Mutations in a minibinder against a pyridoxal-phosphate dependent enzyme

The target is a pyridoxal-phosphate dependent enzyme from Bacillales.

Target sequence: MSRQFPFLDILAKRYNKRNLFHLTGFSDCGEKHDPKTLLWRCPCGGLLNVEEYEVNFPIEEIKKRPATMWRYKEALPFWDSSSVYEHITLGEGCTPMVPLDSDSSHILLKMDYMMPTLSFKDRGAALLIAKAKEIGVKRVIADSSGNAGTAFAAYANRAGMTCDVYVPANTSPKKLQQIKAHGATVHAIPGSREDTAAAAMEAVEKIQVFYASHVYNPFFYQGTKTYAFEI

Starting binder sequence: GEEDFEGKPPIIIIADVGWLDANNVVVVPPEPDDDVPIIFVSSSDDDDEEEELELLERIGRQILRFLRLLRRLLR

Predicted complex (target, then binder):
Amino acid sequence: MSRQFPFLDILAKRYNKRNLFHLTGFSDCGEKHDPKTLLWRCPCGGLLNVEEYEVNFPIEEIKKRPATMWRYKEALPFWDSSSVYEHITLGEGCTPMVPLDSDSSHILLKMDYMMPTLSFKDRGAALLIAKAKEIGVKRVIADSSGNAGTAFAAYANRAGMTCDVYVPANTSPKKLQQIKAHGATVHAIPGSREDTAAAAMEAVEKIQVFYASHVYNPFFYQGTKTYAFEI
Amino acid sequence: GEEDFEGKPPIIIIADVGWLDANNVVVVPPEPDDDVPIIFVSSSDDDDEEEELELLERIGRQILRFLRLLRRLLR
């Protein structure tokens, strides 16, 4: 159970259909792992999570920062002196929240489509790619034909990384063009979505590259937690 | 109190598209201690409709749980 930020513990409990893990802390088997590694899954076969750490919300400093998700940087899993996000950010986060219409102030619309790649996936991709950049990654693999794939391609390009995106072979040309427009290389995989994921994982292990998975990588969810700071 | 009853948090619709499409609404229902649901409106252009629904449910549960914990910390 988390003592400082149960948010991280909640994430582990809710998404761990297999087992509880910590990327900078404990895996299901209790092993701690260095966040500077390419691990996206524990060697025991389980999932990883980010270890709970003390965070701070310096409100007076936050108020002075630009309105991006990075204004909350002390609550994000980076080293204190890290400025890597300054080279990665496209201004994502802190999206407008407005009344649904003039007659109803009790229903608010959080306009997360006002993102650099037009989806909320930018929250997760921005943080995950910034973390990859912090540890010296030059190449990433992703497996999404949709908004996550587009977001990873855009942020990898922004970070000066190469990006290989694995998609089902039946992916529509429209979706492929969005991913390719950001400079990513697309790999069309016959079969199911699971076959696509398996091909991406095999390539990750064979090539020893960073796996930018919106499903498995715990740093994606460190980005989406910024919703809680903005609501 | 009465102010708590009338001061209920607003309903928040998280819109991932610039238009409302009833076919792409995902409702993360509240648990007994939650005041309101989290509602997503997203495109169906992602990899797998089931995968996207599971992702949004996880994120919505995450938001609700954090808000509940924040309320407890502020008491």

All structures and changes in binding described here are computed predictions, unconfirmed by measurement.

The model suggests that mutating the binder from I to M at position 14 and E to W at position 52 leaves affinity far lower than in the starting design, which serves as the reference. There, I14 on the binder's first strand packs against target K110, D112 and Y227, while E52 on its helix forms a salt bridge with target K121. Tryptophan cannot supply that charge, but the mutant has no reliable pose to show which mutation matters.

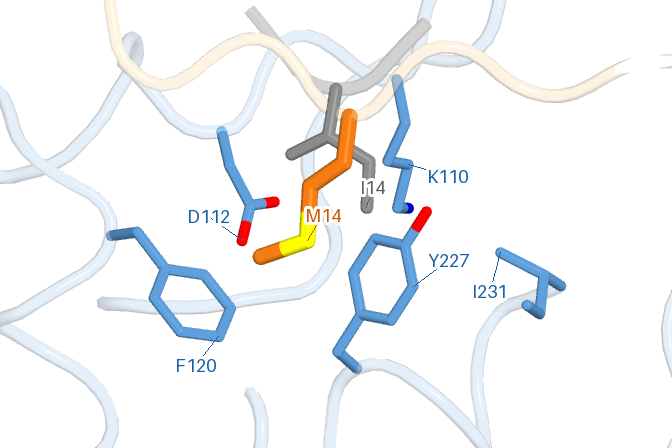
I to M at position 14 near target K110, D112 and Y227, with the old side chain gray, the new one orange and target residues blue. The close-ups each come from a single predicted structure, whose polar contacts are dashed; the discussion ignores those that don't recur across predictions.

With I to P at position 11, I to F at 13 and F to Q at 66, predicted binding deteriorates. Binder I11 and I13 make backbone hydrogen bonds along the target's H106 to K110 segment, and F66 rests on target F7 and A228. No dependable pose emerges. Proline lacks an amide hydrogen and could disturb the strand pairing, though its effect is not isolated.

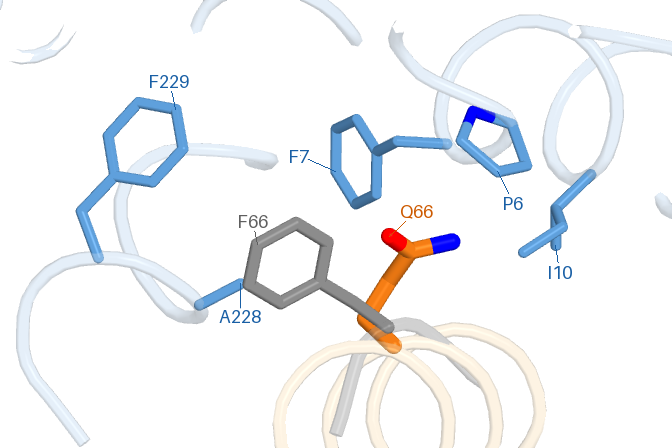
F to Q at position 66, laid onto the reference pose near target F7 and A228.

Per the model, E to Y at position 52 with R to E at 58 lowers affinity. The first removes the charge facing target K121, and the second replaces a helix residue that packs against and hydrogen bonds to target Y221. Either could contribute, as the mutant cannot be placed with confidence.

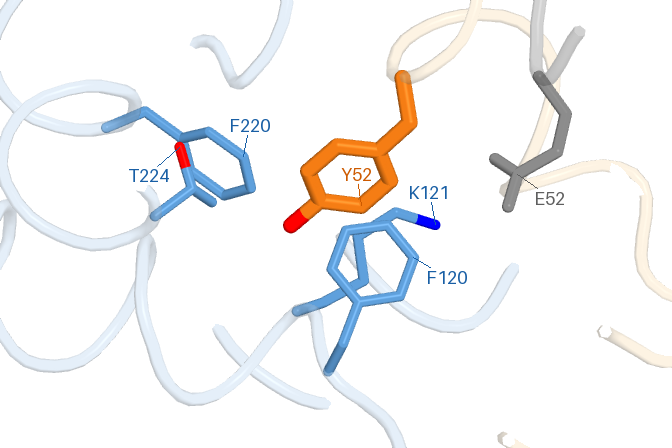
E to Y at position 52, laid onto the reference pose near target F120 and K121.

Predicted affinity following F to E at position 66 and L to R at 69, both on the helix, turns out higher. Binder E66 packs against target K225 and A228 instead of F7 and A228. Where leucine only grazed target I10, R69 forms a salt bridge with the target's E52 and a hydrogen bond to its Y53 backbone. Binder Q62 also engages target Y221. Complementary charges plausibly suit this surface better than hydrophobic groups, and the mutant becomes the reference.

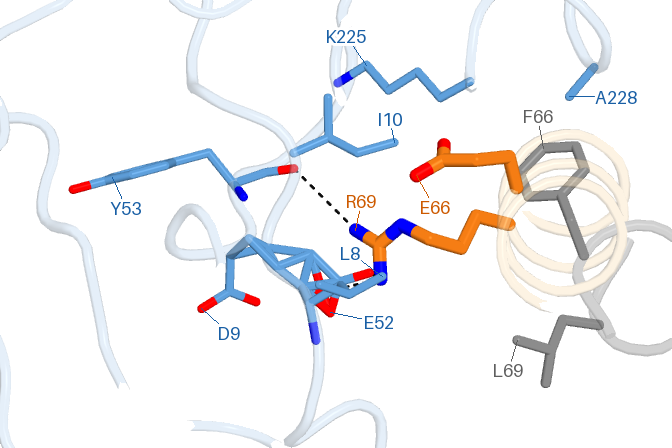
F to E at position 66 and L to R at 69, with target E52, Y53, K225 and A228.

As a result of I to N at position 13, V to D at 17 and S to W at 42, affinity is predicted to fall. Binder I13 lies against target I107 and L109, a hydrophobic setting that probably suits asparagine poorly. V17 only brushes target Y113, and S42 has no lasting contact. Without a trustworthy pose, the cause stays uncertain.

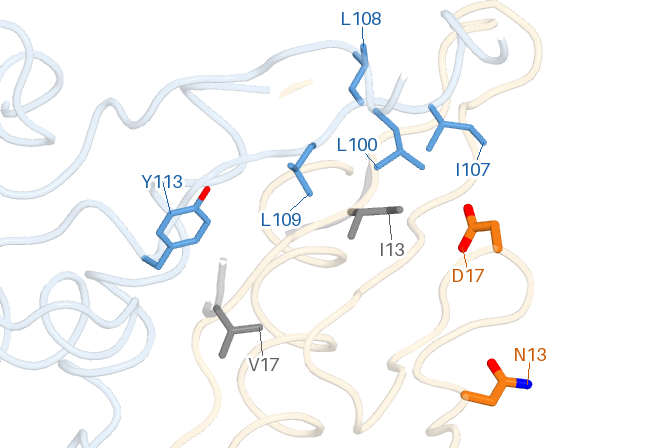
I to N at position 13 and V to D at 17, laid onto the reference pose near target I107, L109 and Y113.

The model suggests that I to N at position 14 with E to D at 52 leaves affinity far lower, and it finds no convincing pose. Asparagine puts a polar group where isoleucine packed against target K110 and Y227. Aspartate keeps the negative charge but may be too short to reach target K121.

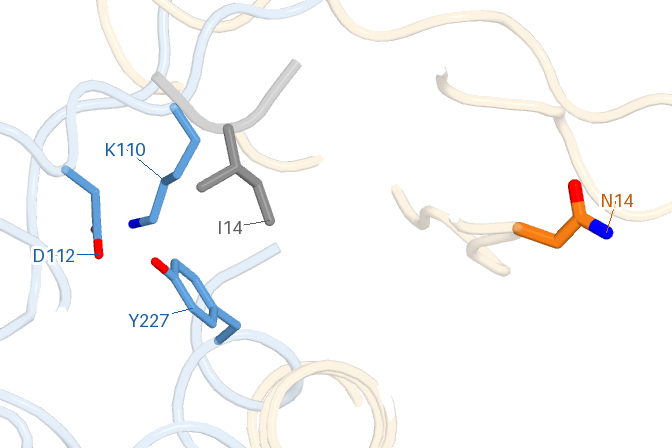
I to N at position 14, laid onto the reference pose near target K110, D112 and Y227.

For the mutant with I to V at both positions 14 and 38, modelled binding weakens. Binder V14 still meets target Y227 but touches D112 instead of K110, and position 38, on the third strand, loses its faint contact with target I231. Each valine is one carbon smaller, so less complete packing is a reasonable explanation.

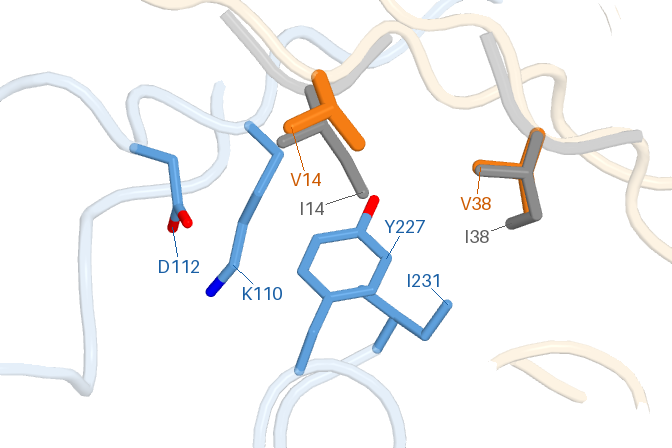
I to V at positions 14 and 38, with target K110, D112, Y227 and I231.

Per the model, V to M at position 17 with L to T at 56 hardly alters affinity. Binder M17 skims target Y113 as valine did, and T56 still packs on target F120, now joined by binder L55. Hydrogen bonds appear from binder E51 to target H214 and binder Q62 to target T224, without evident benefit. Position 56 seems to tolerate a smaller side chain, and the reference is retained.

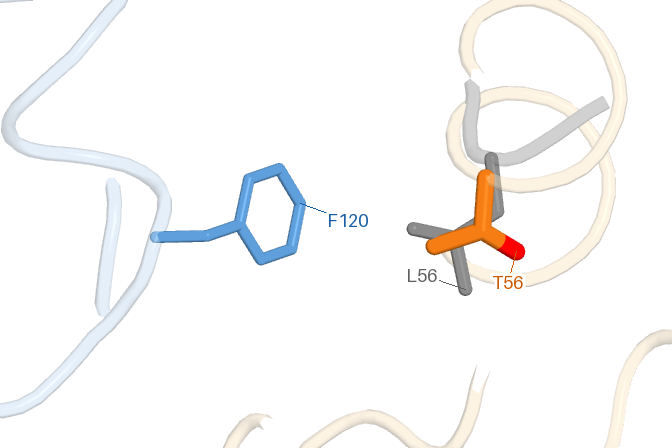
L to T at position 56, beside target F120.

Computed affinity following I to Y at position 14, D to H at 46 and Q to H at 62 turns out lower. The pose shifts, and binder Y14 pairs with the backbone of target K110, D112 and Y113, previously the role of A15. Binder I11 loses its backbone bonds to target H106 and L108, suggesting that the strand has slipped. In a binder loop, H46 barely reaches target K175, against which aspartate packed, while H62 preserves the glutamine's contacts.

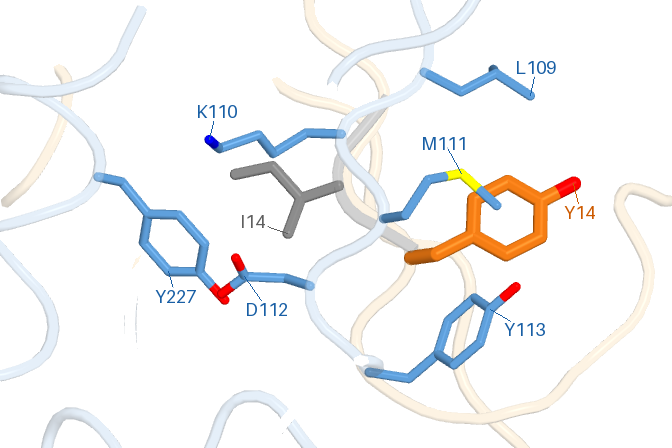
I to Y at position 14, with target K110, D112, Y113 and Y227.

As a result of G to N at position 18 and R to A at 58, predicted affinity is essentially neither gained nor lost, so the reference stands. Position 18 remains at the fringe of target Y113. Alanine gives up the arginine's hydrogen bonds to target Y221 and the V215 backbone, while binder Q62 gains one to target T224. The arginine thus appears dispensable here despite its contacts.

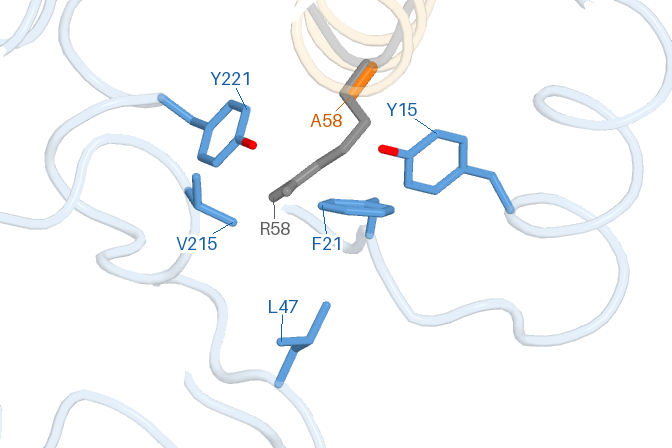
R to A at position 58, with target V215 and Y221.

The model suggests that I to V at position 11, L to S at 55 and R to E at 69 leave affinity lower, with no pose it can settle on. Valine trims the side chain lying on target I107, and serine removes the leucine nestled among target K121, H214 and Y221. Binder E69 would also face the like charge of the target's E52. Their separate costs are unknown.

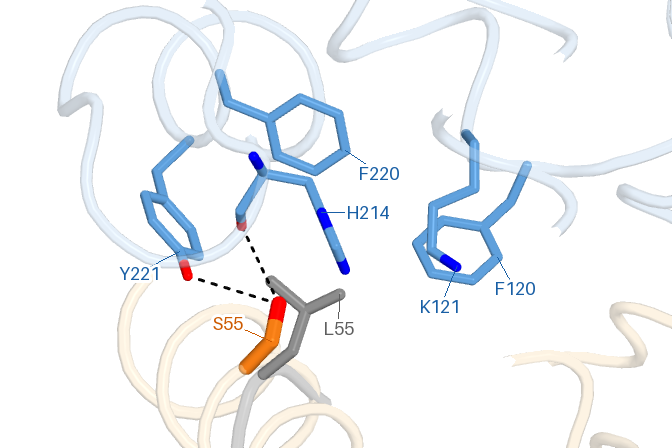
L to S at position 55, with target F120, K121, H214 and Y221.

With A to K at position 15 and R to W at 72, binding is expected to persist about unchanged, and neither mutation is kept. Binder K15 reproduces the alanine's packing on target L109 and Y113 and its backbone bonds, which need no particular side chain. Position 72 makes no stable contact as either residue.

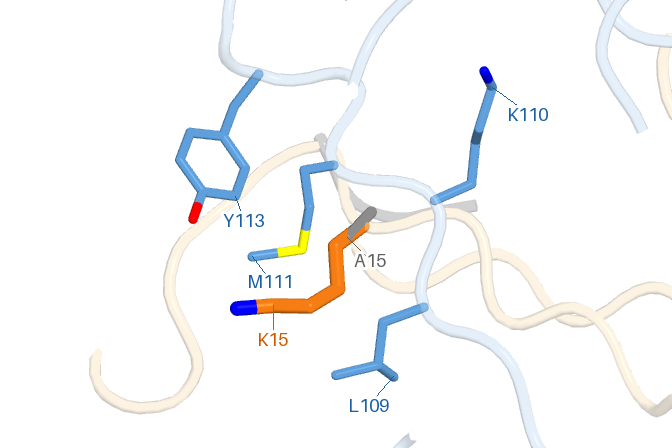
A to K at position 15, with target L109, K110, M111 and Y113.

Per the model, P to T at position 10 with I to S at 59 boosts affinity, giving a new reference. Binder T10 packs on target L108, whereas proline only grazed H106. On the helix, S59 exchanges the isoleucine's packing against target F120, Y221, T224 and Y227 for a hydrogen bond to T224. Binder D16 gains a hydrogen bond to target S119, although some packing by I14 and A15 is lost. Threonine may suit the strand and serine the neighboring target hydroxyl, but neither is tested alone.

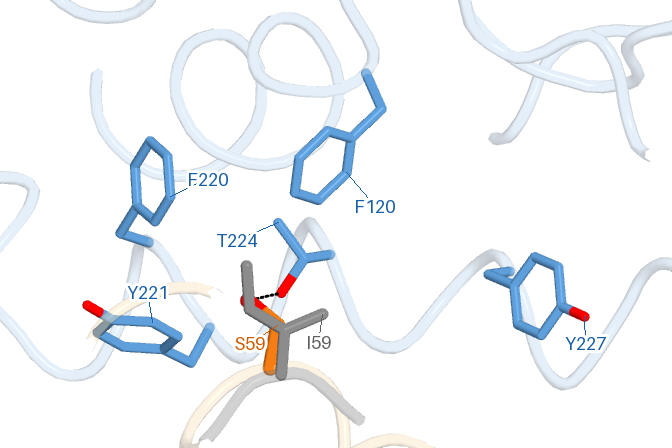
I to S at position 59, with target F120, Y221, T224 and Y227.

Predicted affinity following I to Y at position 11 and I to V at 12 turns out lower. Binder Y11 keeps the backbone bonds but no longer packs on target I107, and V12 retains target M97 and L108 but loses I231. A new salt bridge from binder R72 to the target's E52 apparently fails to offset this thinner packing, and binder D48 now approaches the like charge of target E194.

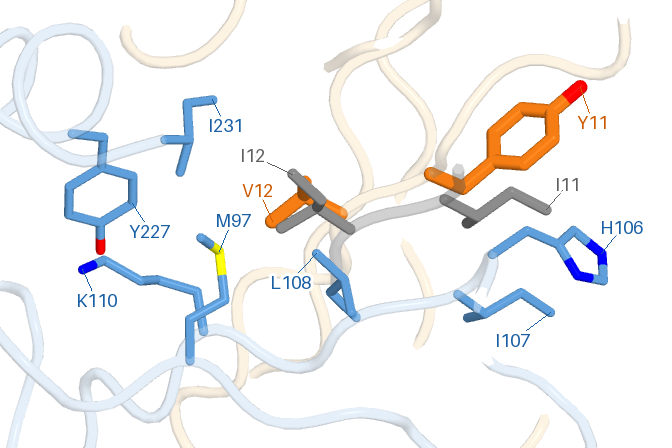
I to Y at position 11 and I to V at 12, with target M97, I107, L108 and I231.

As a result of E to P at position 2, V to P at 17 and L to K at 67, predicted affinity rises greatly, and all three are carried forward. Binder P2 stays clear of the target, and K67 packs on target A228 and I231 as leucine did. P17 now rests against target Y113 and L118 and may stiffen its loop. Binder T10 takes over backbone pairing with target H106 and L108 as the strand slides by one residue. The gain may reflect this rearrangement, but cannot be assigned to one mutation.

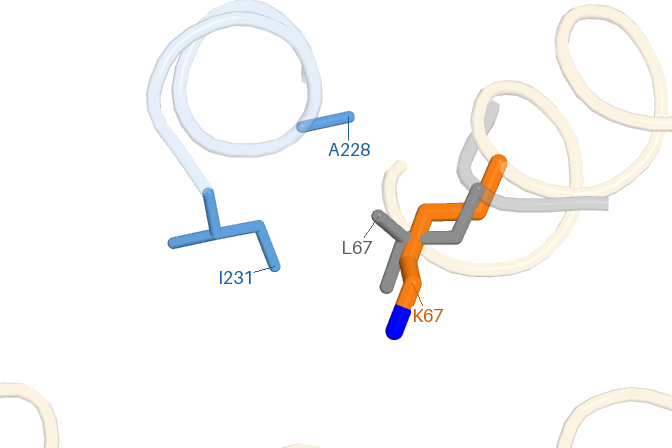
L to K at position 67, with target A228 and I231.

The model suggests that R to P at position 58 with R to Q at 65 leaves affinity far lower. Binder P58 loses the arginine's contacts with target L48, V215 and Y221, and Q65 loses slight ones with target V50 and E52. The pose shifts, breaking the salt bridge from binder E52 to target K121 and the packing of binder L55 on target F120. Since alanine was tolerated at 58 in an earlier reference, distortion of the helix by proline is a likelier cause than the missing arginine.

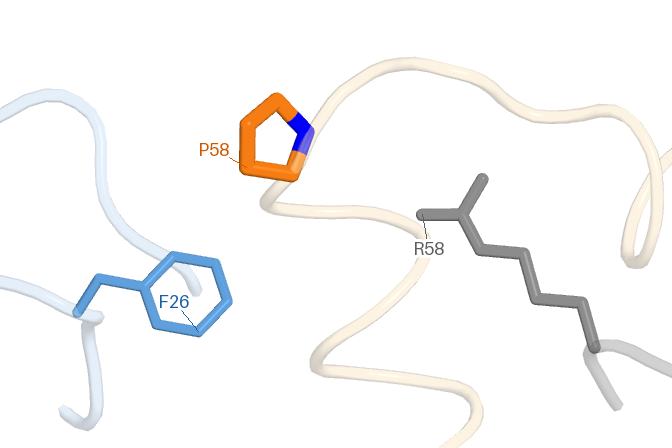
R to P at position 58, with the reference binder laid onto the new pose near target F26.

The best design, predicted to bind far better than the start, carries E to P at position 2, P to T at 10, V to P at 17, I to S at 59, F to E at 66, L to K at 67 and L to R at 69.

Final binder sequence: GPEDFEGKPTIIIIADPGWLDANNVVVVPPEPDDDVPIIFVSSSDDDDEEEELELLERSGRQILREKRRLRRLLR

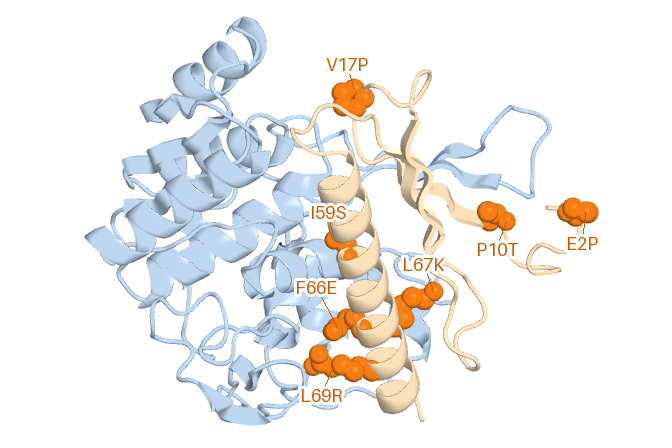
The final complex, with the target pale blue, the binder pale orange and side chains that differ from the start as orange spheres.

The predictions favor a binder strand that pairs with target H106 to Y113 and keeps isoleucines at positions 11 to 14, followed by a proline at 17 against target Y113 and L118. On the helix, they favor glutamates at 51 and 52 for target R193 and K121, leucine at 55 among target F120 and Y221, and a small hydroxyl at 59 for target T224. Further along, the preferred residues are glutamate at 66 near target K225, lysine at 67 over target A228 and I231, and arginine at 69 near the target's E52 and Y53. Replacing the strand isoleucines or binder E52, shrinking L55, reversing the charge at 69 and placing proline within the helix all accompany weaker predicted binding and are best avoided, although each occurs only alongside other mutations.